# Side-chain changes in a minibinder against Endonuclease III

A surface made largely of loops poses a mixed chemical problem: exposed backbone groups need hydrogen-bond partners when water is displaced, while aromatic rings and charged side chains compete for different kinds of neighbors. Such a site, on the DNA repair enzyme Endonuclease III from Haloferacaceae, was the target for a helical minibinder of 93 residues. All structures and effects described here were predicted by computation, and none was measured in the laboratory.

Target sequence: MTNSRNSPDDDPRNSPDENPTVHSLDPAVLGTDDDPLALGSRSPVGTYALVFDAPAATIDVGALGEHRVSAGAYVYVGSAFGTGGLRRVLRHRRVAAGDHDARHWHVDYLGGHPAVGLARVVCVTDRDVECAVATELASSLGATAVDGFGSSDCSCDAHLARGDSVETATPLVEAAFRSKM

Starting binder: MLSEAKKAEIRGAGERLIRKMEERGIPPEKIEAVRRLVDALLNDNYLEAEELLKALPPGDTELFHGIDQTLFDLLEENYDIIVEQAKRQAAAQ

Co-folded model of the target and the binder:
């Protein structure tokens, strides 16, 4: 049992030993009582990665046109420092479930494809590490053939990476977040 | 309909985004697209707001959001309201 008499405000023993936690979650948990981010009632800011499970398919990516993608795990990295914070991940889940028809972002066309599922969410609160994580994942997983995907959000290159499977990609995504915190 | 409080948030977020776009030399036609979208919402013109949102290329939405995230986060939070009001306005014409 932890000692409840620790005072967090003025006690140096309580301060910098805590690092932001990297969360690796089943998307279905988000917004429920089991959600460690409490997205049903809170709007923490941070960086997130969406891990999609996709078959070989043709996707229409708006102005980029139709693109053939290989089967695999597709990892999209984004940031959530606006007013809604990480609640924007709930929107991505709605698009993936077919519950949201808007296609405002390049990722909406991938995630909204009927054969693609949102399998994992990896995120960290209070850290803006989008480009650092995207760059690490391009090295450890590999860049996708869809050029320019999501790159308009920042000065770095494409924010979509491809791995062989959700099972092999997810640990690499987790490691990328831990290394860039 | 959008509340007056929500409109005030949208006005402020829109003004801030436009100011940052001007500072970065974003092409005037893209700044005008944002201005038109904000003005439509502030004037309860939901038909026009929905049309403007649908017409925005994803690359532009991502560019604007990368400059300042607040406006488009507010629009996404209120997307269902905007669409429902646009349907009502279309039915009235």

The binder faced the target with its fourth and fifth helices. Helix 4 lay against the target loop carrying His104, Trp105 and His106, while helix 5 ran from the target's Ser79–Thr83 segment past Arg88, Arg91 and Arg94. Each mutant was made from, and compared with, the working design, meaning the best binder up to that point.

## Histidine 65 to tyrosine

His65, in binder helix 4, hydrogen-bonded to target Arg88 and rested against Trp105. With tyrosine in its place, predicted affinity increased, and the mutant became the working design.

Tyr65 gave up the hydrogen bond but lay against both target side chains, suggesting that its larger ring covered the flat guanidinium and indole groups better. Among other adjustments, binder Thr61 and Asp73 gained hydrogen bonds to the target backbone at His104 and Gly84, respectively.

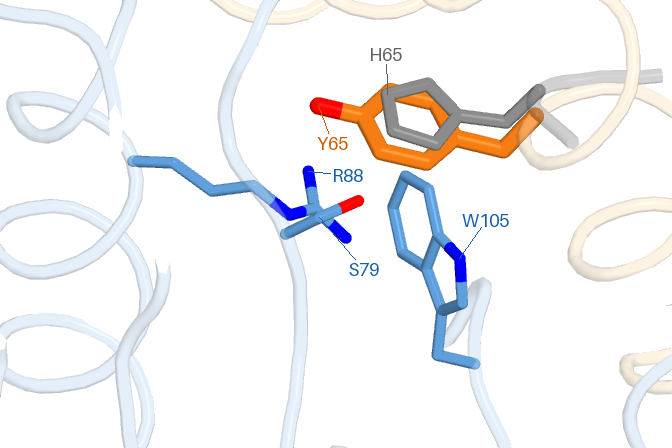
Histidine 65 to tyrosine, with the old side chain in gray, the new one in orange, and target Ser79, Arg88 and Trp105 in blue. Only one of the repeated predictions is pictured each time, with dashes for its possible hydrogen bonds; a bond that most other predictions lack is treated as absent in the text.

## Glutamate 76 to threonine

In helix 5, Glu76 formed a salt bridge with target Arg91 and a hydrogen bond with His100, packing against both. Predicted binding was far weaker with threonine, so glutamate stayed.

The mutant could not be placed reliably on the target. A short, neutral side chain probably could neither reach these partners nor balance the arginine's charge.

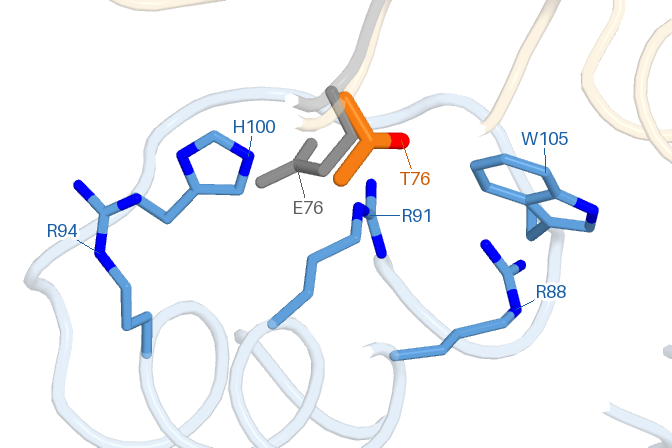
Glutamate 76 to threonine, overlaid on the working design's pose, with target Arg91, Arg94 and His100.

## Leucine 37 to isoleucine and tyrosine 65 to histidine

Leu37, in binder helix 2, had no consistent target contact, whereas Tyr65 touched target Arg88 and Trp105. When they became isoleucine and histidine, predicted affinity fell, and neither change was kept.

No dependable bound arrangement emerged. Losing the tyrosine was a plausible cause, given the earlier comparison at position 65, but an effect of isoleucine could not be excluded.

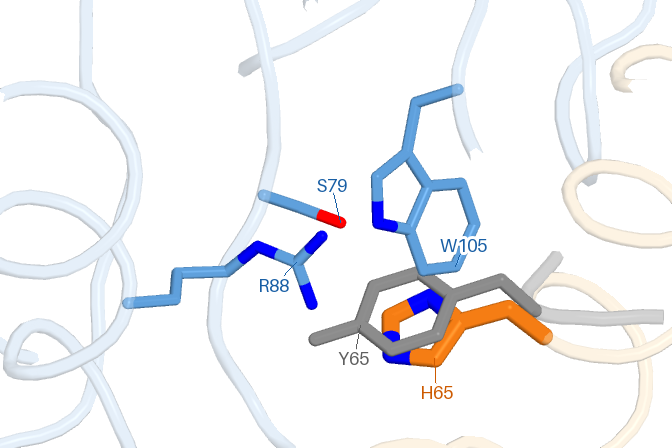
Tyrosine 65 to histidine, with target Ser79, Arg88 and Trp105.

## Glycine 59 to serine

Gly59, in binder helix 4, only grazed target His106. Serine gave stronger predicted binding and was carried forward.

Its contact with His106 was just as marginal, so the contacts did not explain the gain. Replacing a flexible glycine may have steadied the helix.

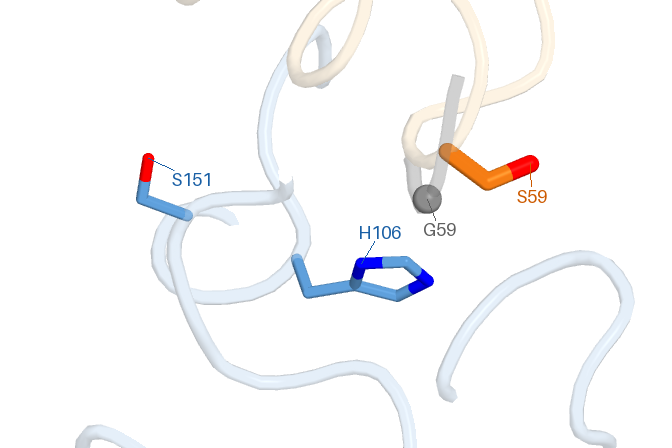
Glycine 59 to serine, with target His106 and Ser151.

## Leucine 63 to arginine

The binder's Leu63 had no persistent partner on the target. Changing it to arginine left predicted affinity about the same, and leucine was retained.

Arg63 brushed target Asp153 without forming a salt bridge. Elsewhere, binder Asp73 gained a salt bridge with target Arg88, while binder Thr61 lost its backbone hydrogen bond. Merely bringing an opposite charge near Asp153 apparently offered little.

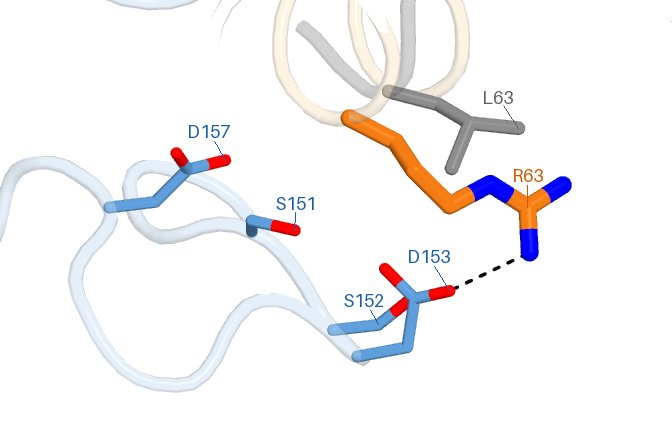
Leucine 63 to arginine, with target Ser151, Ser152, Asp153 and Asp157.

## Tyrosine 79 to leucine

Tyr79, in binder helix 5, lay against target His100 and Ala102 and hydrogen-bonded to Asp101. Predicted affinity decreased with leucine, and the change was dropped.

Leu79 only skimmed target His100, Ala102 and His104. Although hydrophobic, it probably lacked the reach and flat face needed to cover this loop.

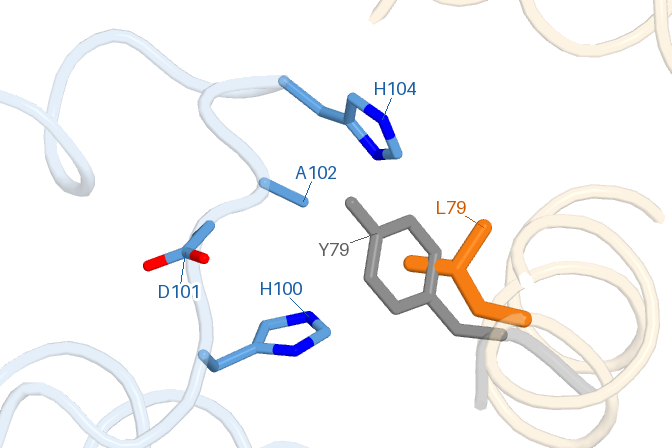
Tyrosine 79 to leucine, with target His100, Asp101, Ala102 and His104.

## Threonine 61 to asparagine

From helix 4, Thr61 touched target His104 and Trp105 and hydrogen-bonded to the His104 backbone. Asparagine made predicted binding far stronger and entered the working design.

Asn61 kept the backbone bond and the Trp105 contact, and binder Glu76 gained a salt bridge with target Arg94. The amide may have met the backbone with better geometry, although these modest differences did not clearly account for so large a gain.

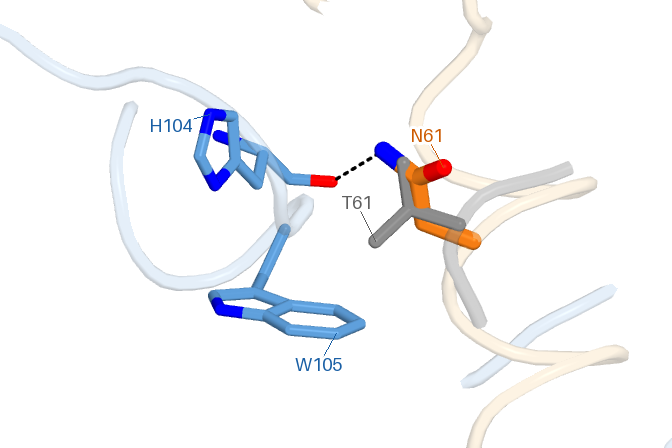
Threonine 61 to asparagine, with target His104 and Trp105.

## Lysine 54 to glutamate and threonine 70 to asparagine

Lys54, in binder helix 3, made no lasting target contact, while Thr70, in helix 5, leaned on target Thr83. With glutamate and asparagine in these positions, predicted affinity rose, and both were kept.

Glu54 hydrogen-bonded to target His104, and Asn70 added a bond to the Thr83 backbone while preserving the packing. Binder Glu76 lost its bridge to target Arg94, and binder Tyr79 its bond to target Asp101. Either new hydrogen bond could have helped, but their contributions could not be separated.

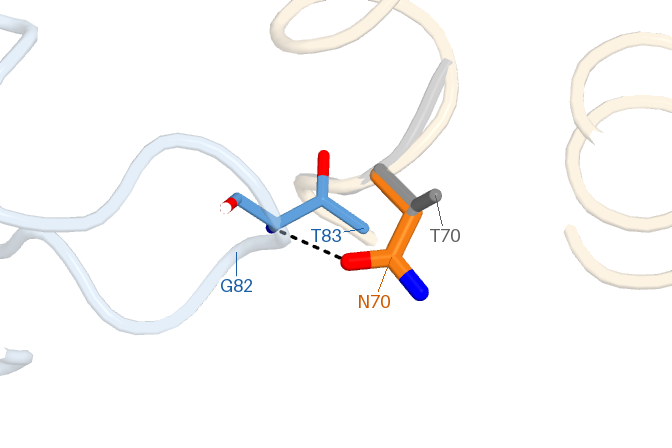
Threonine 70 to asparagine, with target Gly82 and Thr83.

## Glutamate 76 to tyrosine

The binder's Glu76 still paired with target Arg91 and hydrogen-bonded to His100. On its replacement by tyrosine, predicted affinity fell sharply, and the mutant was set aside.

Tyr76 lay against Arg91 and bonded to its backbone, but the salt bridge and His100 contacts were gone. Since both a small and a large neutral residue had fared badly, the carboxylate probably mattered more than bulk.

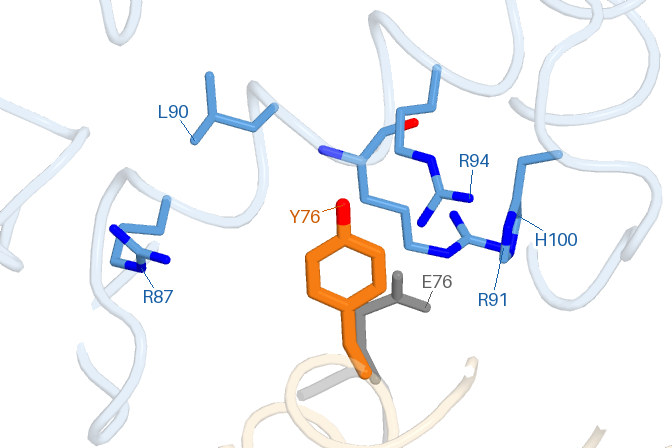
Glutamate 76 to tyrosine, with target Arg91, Arg94 and His100.

## Tyrosine 65 to lysine

The ring of binder Tyr65 rested on target Arg88 and Trp105. Lysine gave much weaker predicted binding, so tyrosine remained.

The mutant's position on the target was uncertain. Lysine removed the aromatic face and would have put a positive charge near Arg88, both plausible penalties.

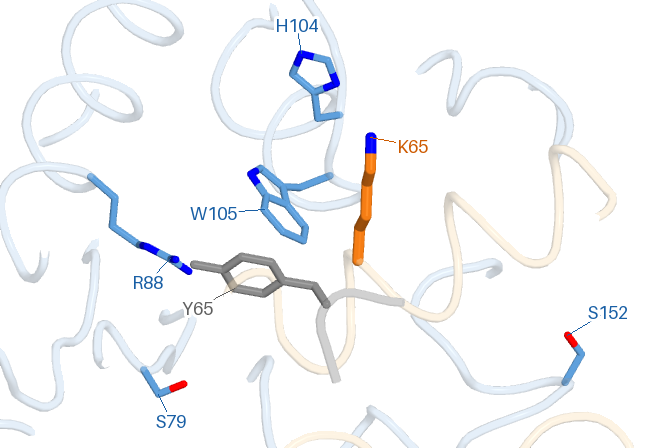
Tyrosine 65 to lysine, with target Arg88, His104 and Trp105.

## Asparagine 70 to aspartate

Binder Asn70 touched target Thr83 and hydrogen-bonded to its backbone. Predicted affinity was essentially unchanged with aspartate, and the working design kept asparagine.

Asp70 made the same contacts. These similarly shaped residues both offer an oxygen as an acceptor, which may explain why charge made little difference.

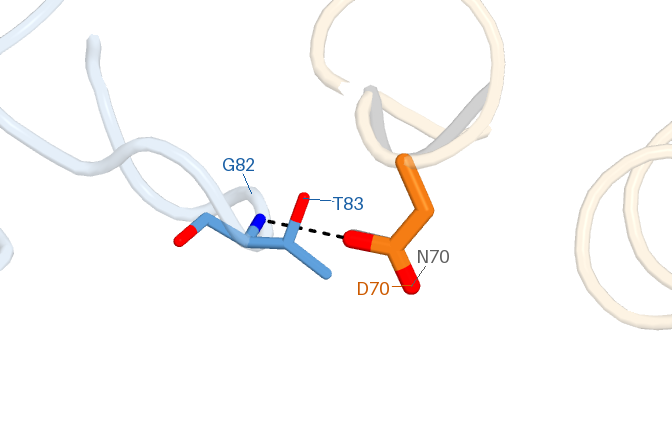
Asparagine 70 to aspartate, with target Gly82 and Thr83.

## Glutamine 69 to lysine

Gln69, in binder helix 5, hydrogen-bonded to the target backbone at Ser79, Phe81 and Gly82, and to the Ser79 side chain. The lysine mutant showed a decrease in predicted affinity and was not adopted.

Lys69 kept the side-chain bond and lay against Phe81 and Gly82, but lost all the backbone bonds. Contacts also shifted at binder Asp73 and Glu76. An amide both donates and accepts hydrogen bonds, so lysine, which only donates, probably matched this stretch less well.

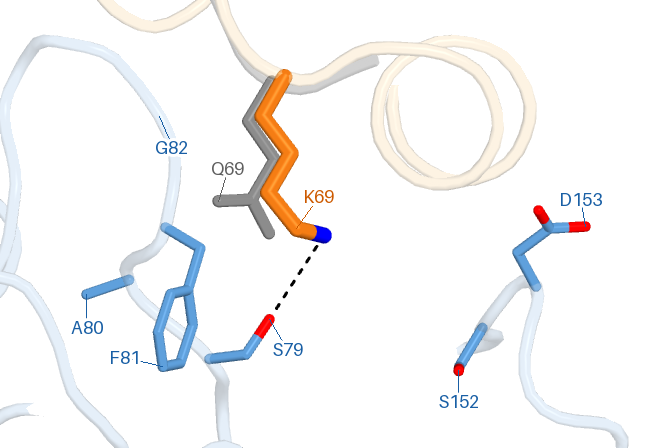
Glutamine 69 to lysine, with target Ser79, Ala80, Phe81 and Gly82.

## Glutamate 62 to glutamine

Glu62, in binder helix 4, sat against target Trp105 and His106, bonding to both the backbone and side chain of His106. Predicted binding weakened with glutamine, and glutamate was retained.

Gln62 preserved the packing and side-chain bond but lost the backbone bond, and binder Gln69 lost its bond to the target's Ser79 backbone. A carboxylate, with two accepting oxygens, seemed better suited to holding both parts of His106.

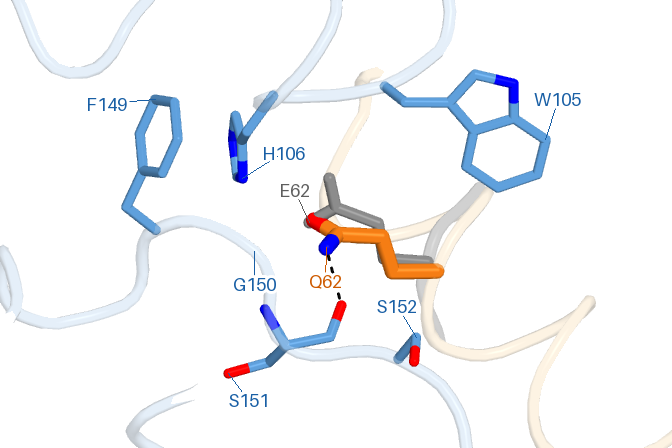
Glutamate 62 to glutamine, with target Trp105, His106 and Ser151.

## Tyrosine 79 to glutamine

In the working design, Tyr79 covered target His100, Ala102 and His104. Predicted affinity fell when it became glutamine, so the tyrosine stayed.

Gln79 hydrogen-bonded to His100 but lost the packing. Binder Glu54 also lost its bond to target His104, although binder Glu76 regained its bridge to target Arg94. Together with the leucine mutant, this suggested that the loop favored a broad ring.

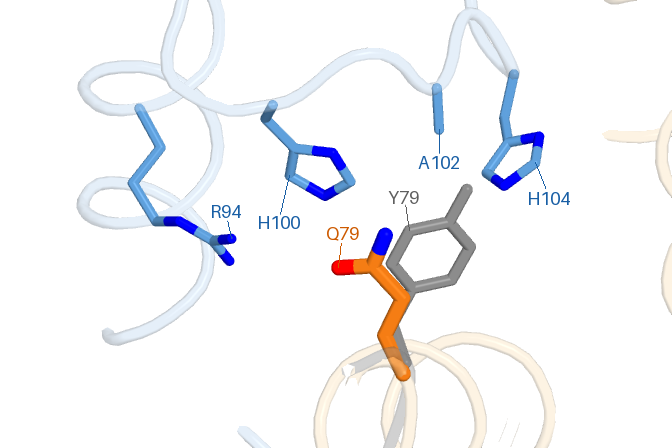
Tyrosine 79 to glutamine, with target Arg94, His100, Ala102 and His104.

## Glutamate 62 to glutamine and glutamine 69 to leucine

Binder Glu62 held target Trp105 and His106, while binder Gln69 bonded to target Ser79, Phe81 and Gly82. Changing them to glutamine and leucine greatly decreased predicted affinity, and the working design stood.

The complex could not be modelled with confidence. Gln62 alone had carried a smaller penalty, so Leu69, whose side chain cannot form hydrogen bonds, probably added to the loss, though it was never tried separately.

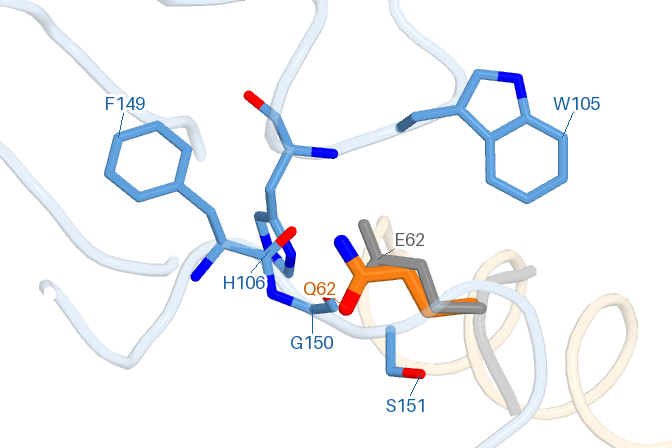
Glutamate 62 to glutamine, overlaid on the working design's pose, with target Trp105, His106 and Ser151.

## The resulting design and the target's preferences

The best design overall combined lysine 54 to glutamate, glycine 59 to serine, threonine 61 to asparagine, histidine 65 to tyrosine and threonine 70 to asparagine. Its predicted binding was far stronger than the starting binder's, and its interface was modelled with confidence.

Final binder: MLSEAKKAEIRGAGERLIRKMEERGIPPEKIEAVRRLVDALLNDNYLEAEELLEALPPSDNELFYGIDQNLFDLLEENYDIIVEQAKRQAAAQ

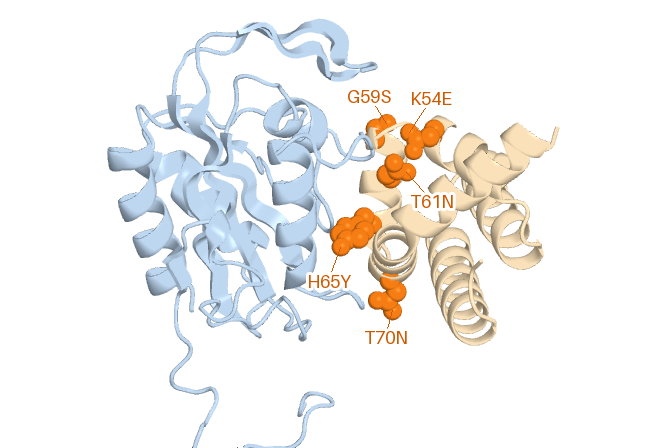
The final complex, with the target in pale blue, the binder in pale orange, and side chains that differ from the start as orange spheres.

The predictions favored binder side chains that could hydrogen-bond to the target's backbone: asparagine at 61 for His104, glutamate at 62 for His106, and glutamine at 69 for the Ser79–Gly82 stretch. They also favored tyrosine at 65, against target Arg88 and Trp105, tyrosine at 79, over the His100 loop, and glutamate at 76, opposite Arg91.

Elsewhere on the binder, serine was preferred to glycine at 59, and Glu54 and Asn70 helped as a pair, with aspartate serving about equally at 70. Position 63 tolerated leucine or arginine. Binder Leu53, Pro58, Phe72, Asp73 and Asp80 also touched the target but were never varied.

The changes to avoid, by these predictions, were neutralizing the binder's glutamates at 62 and 76, removing the rings at 65 and 79, and replacing the amide at 69 with a side chain unable to both donate and accept hydrogen bonds.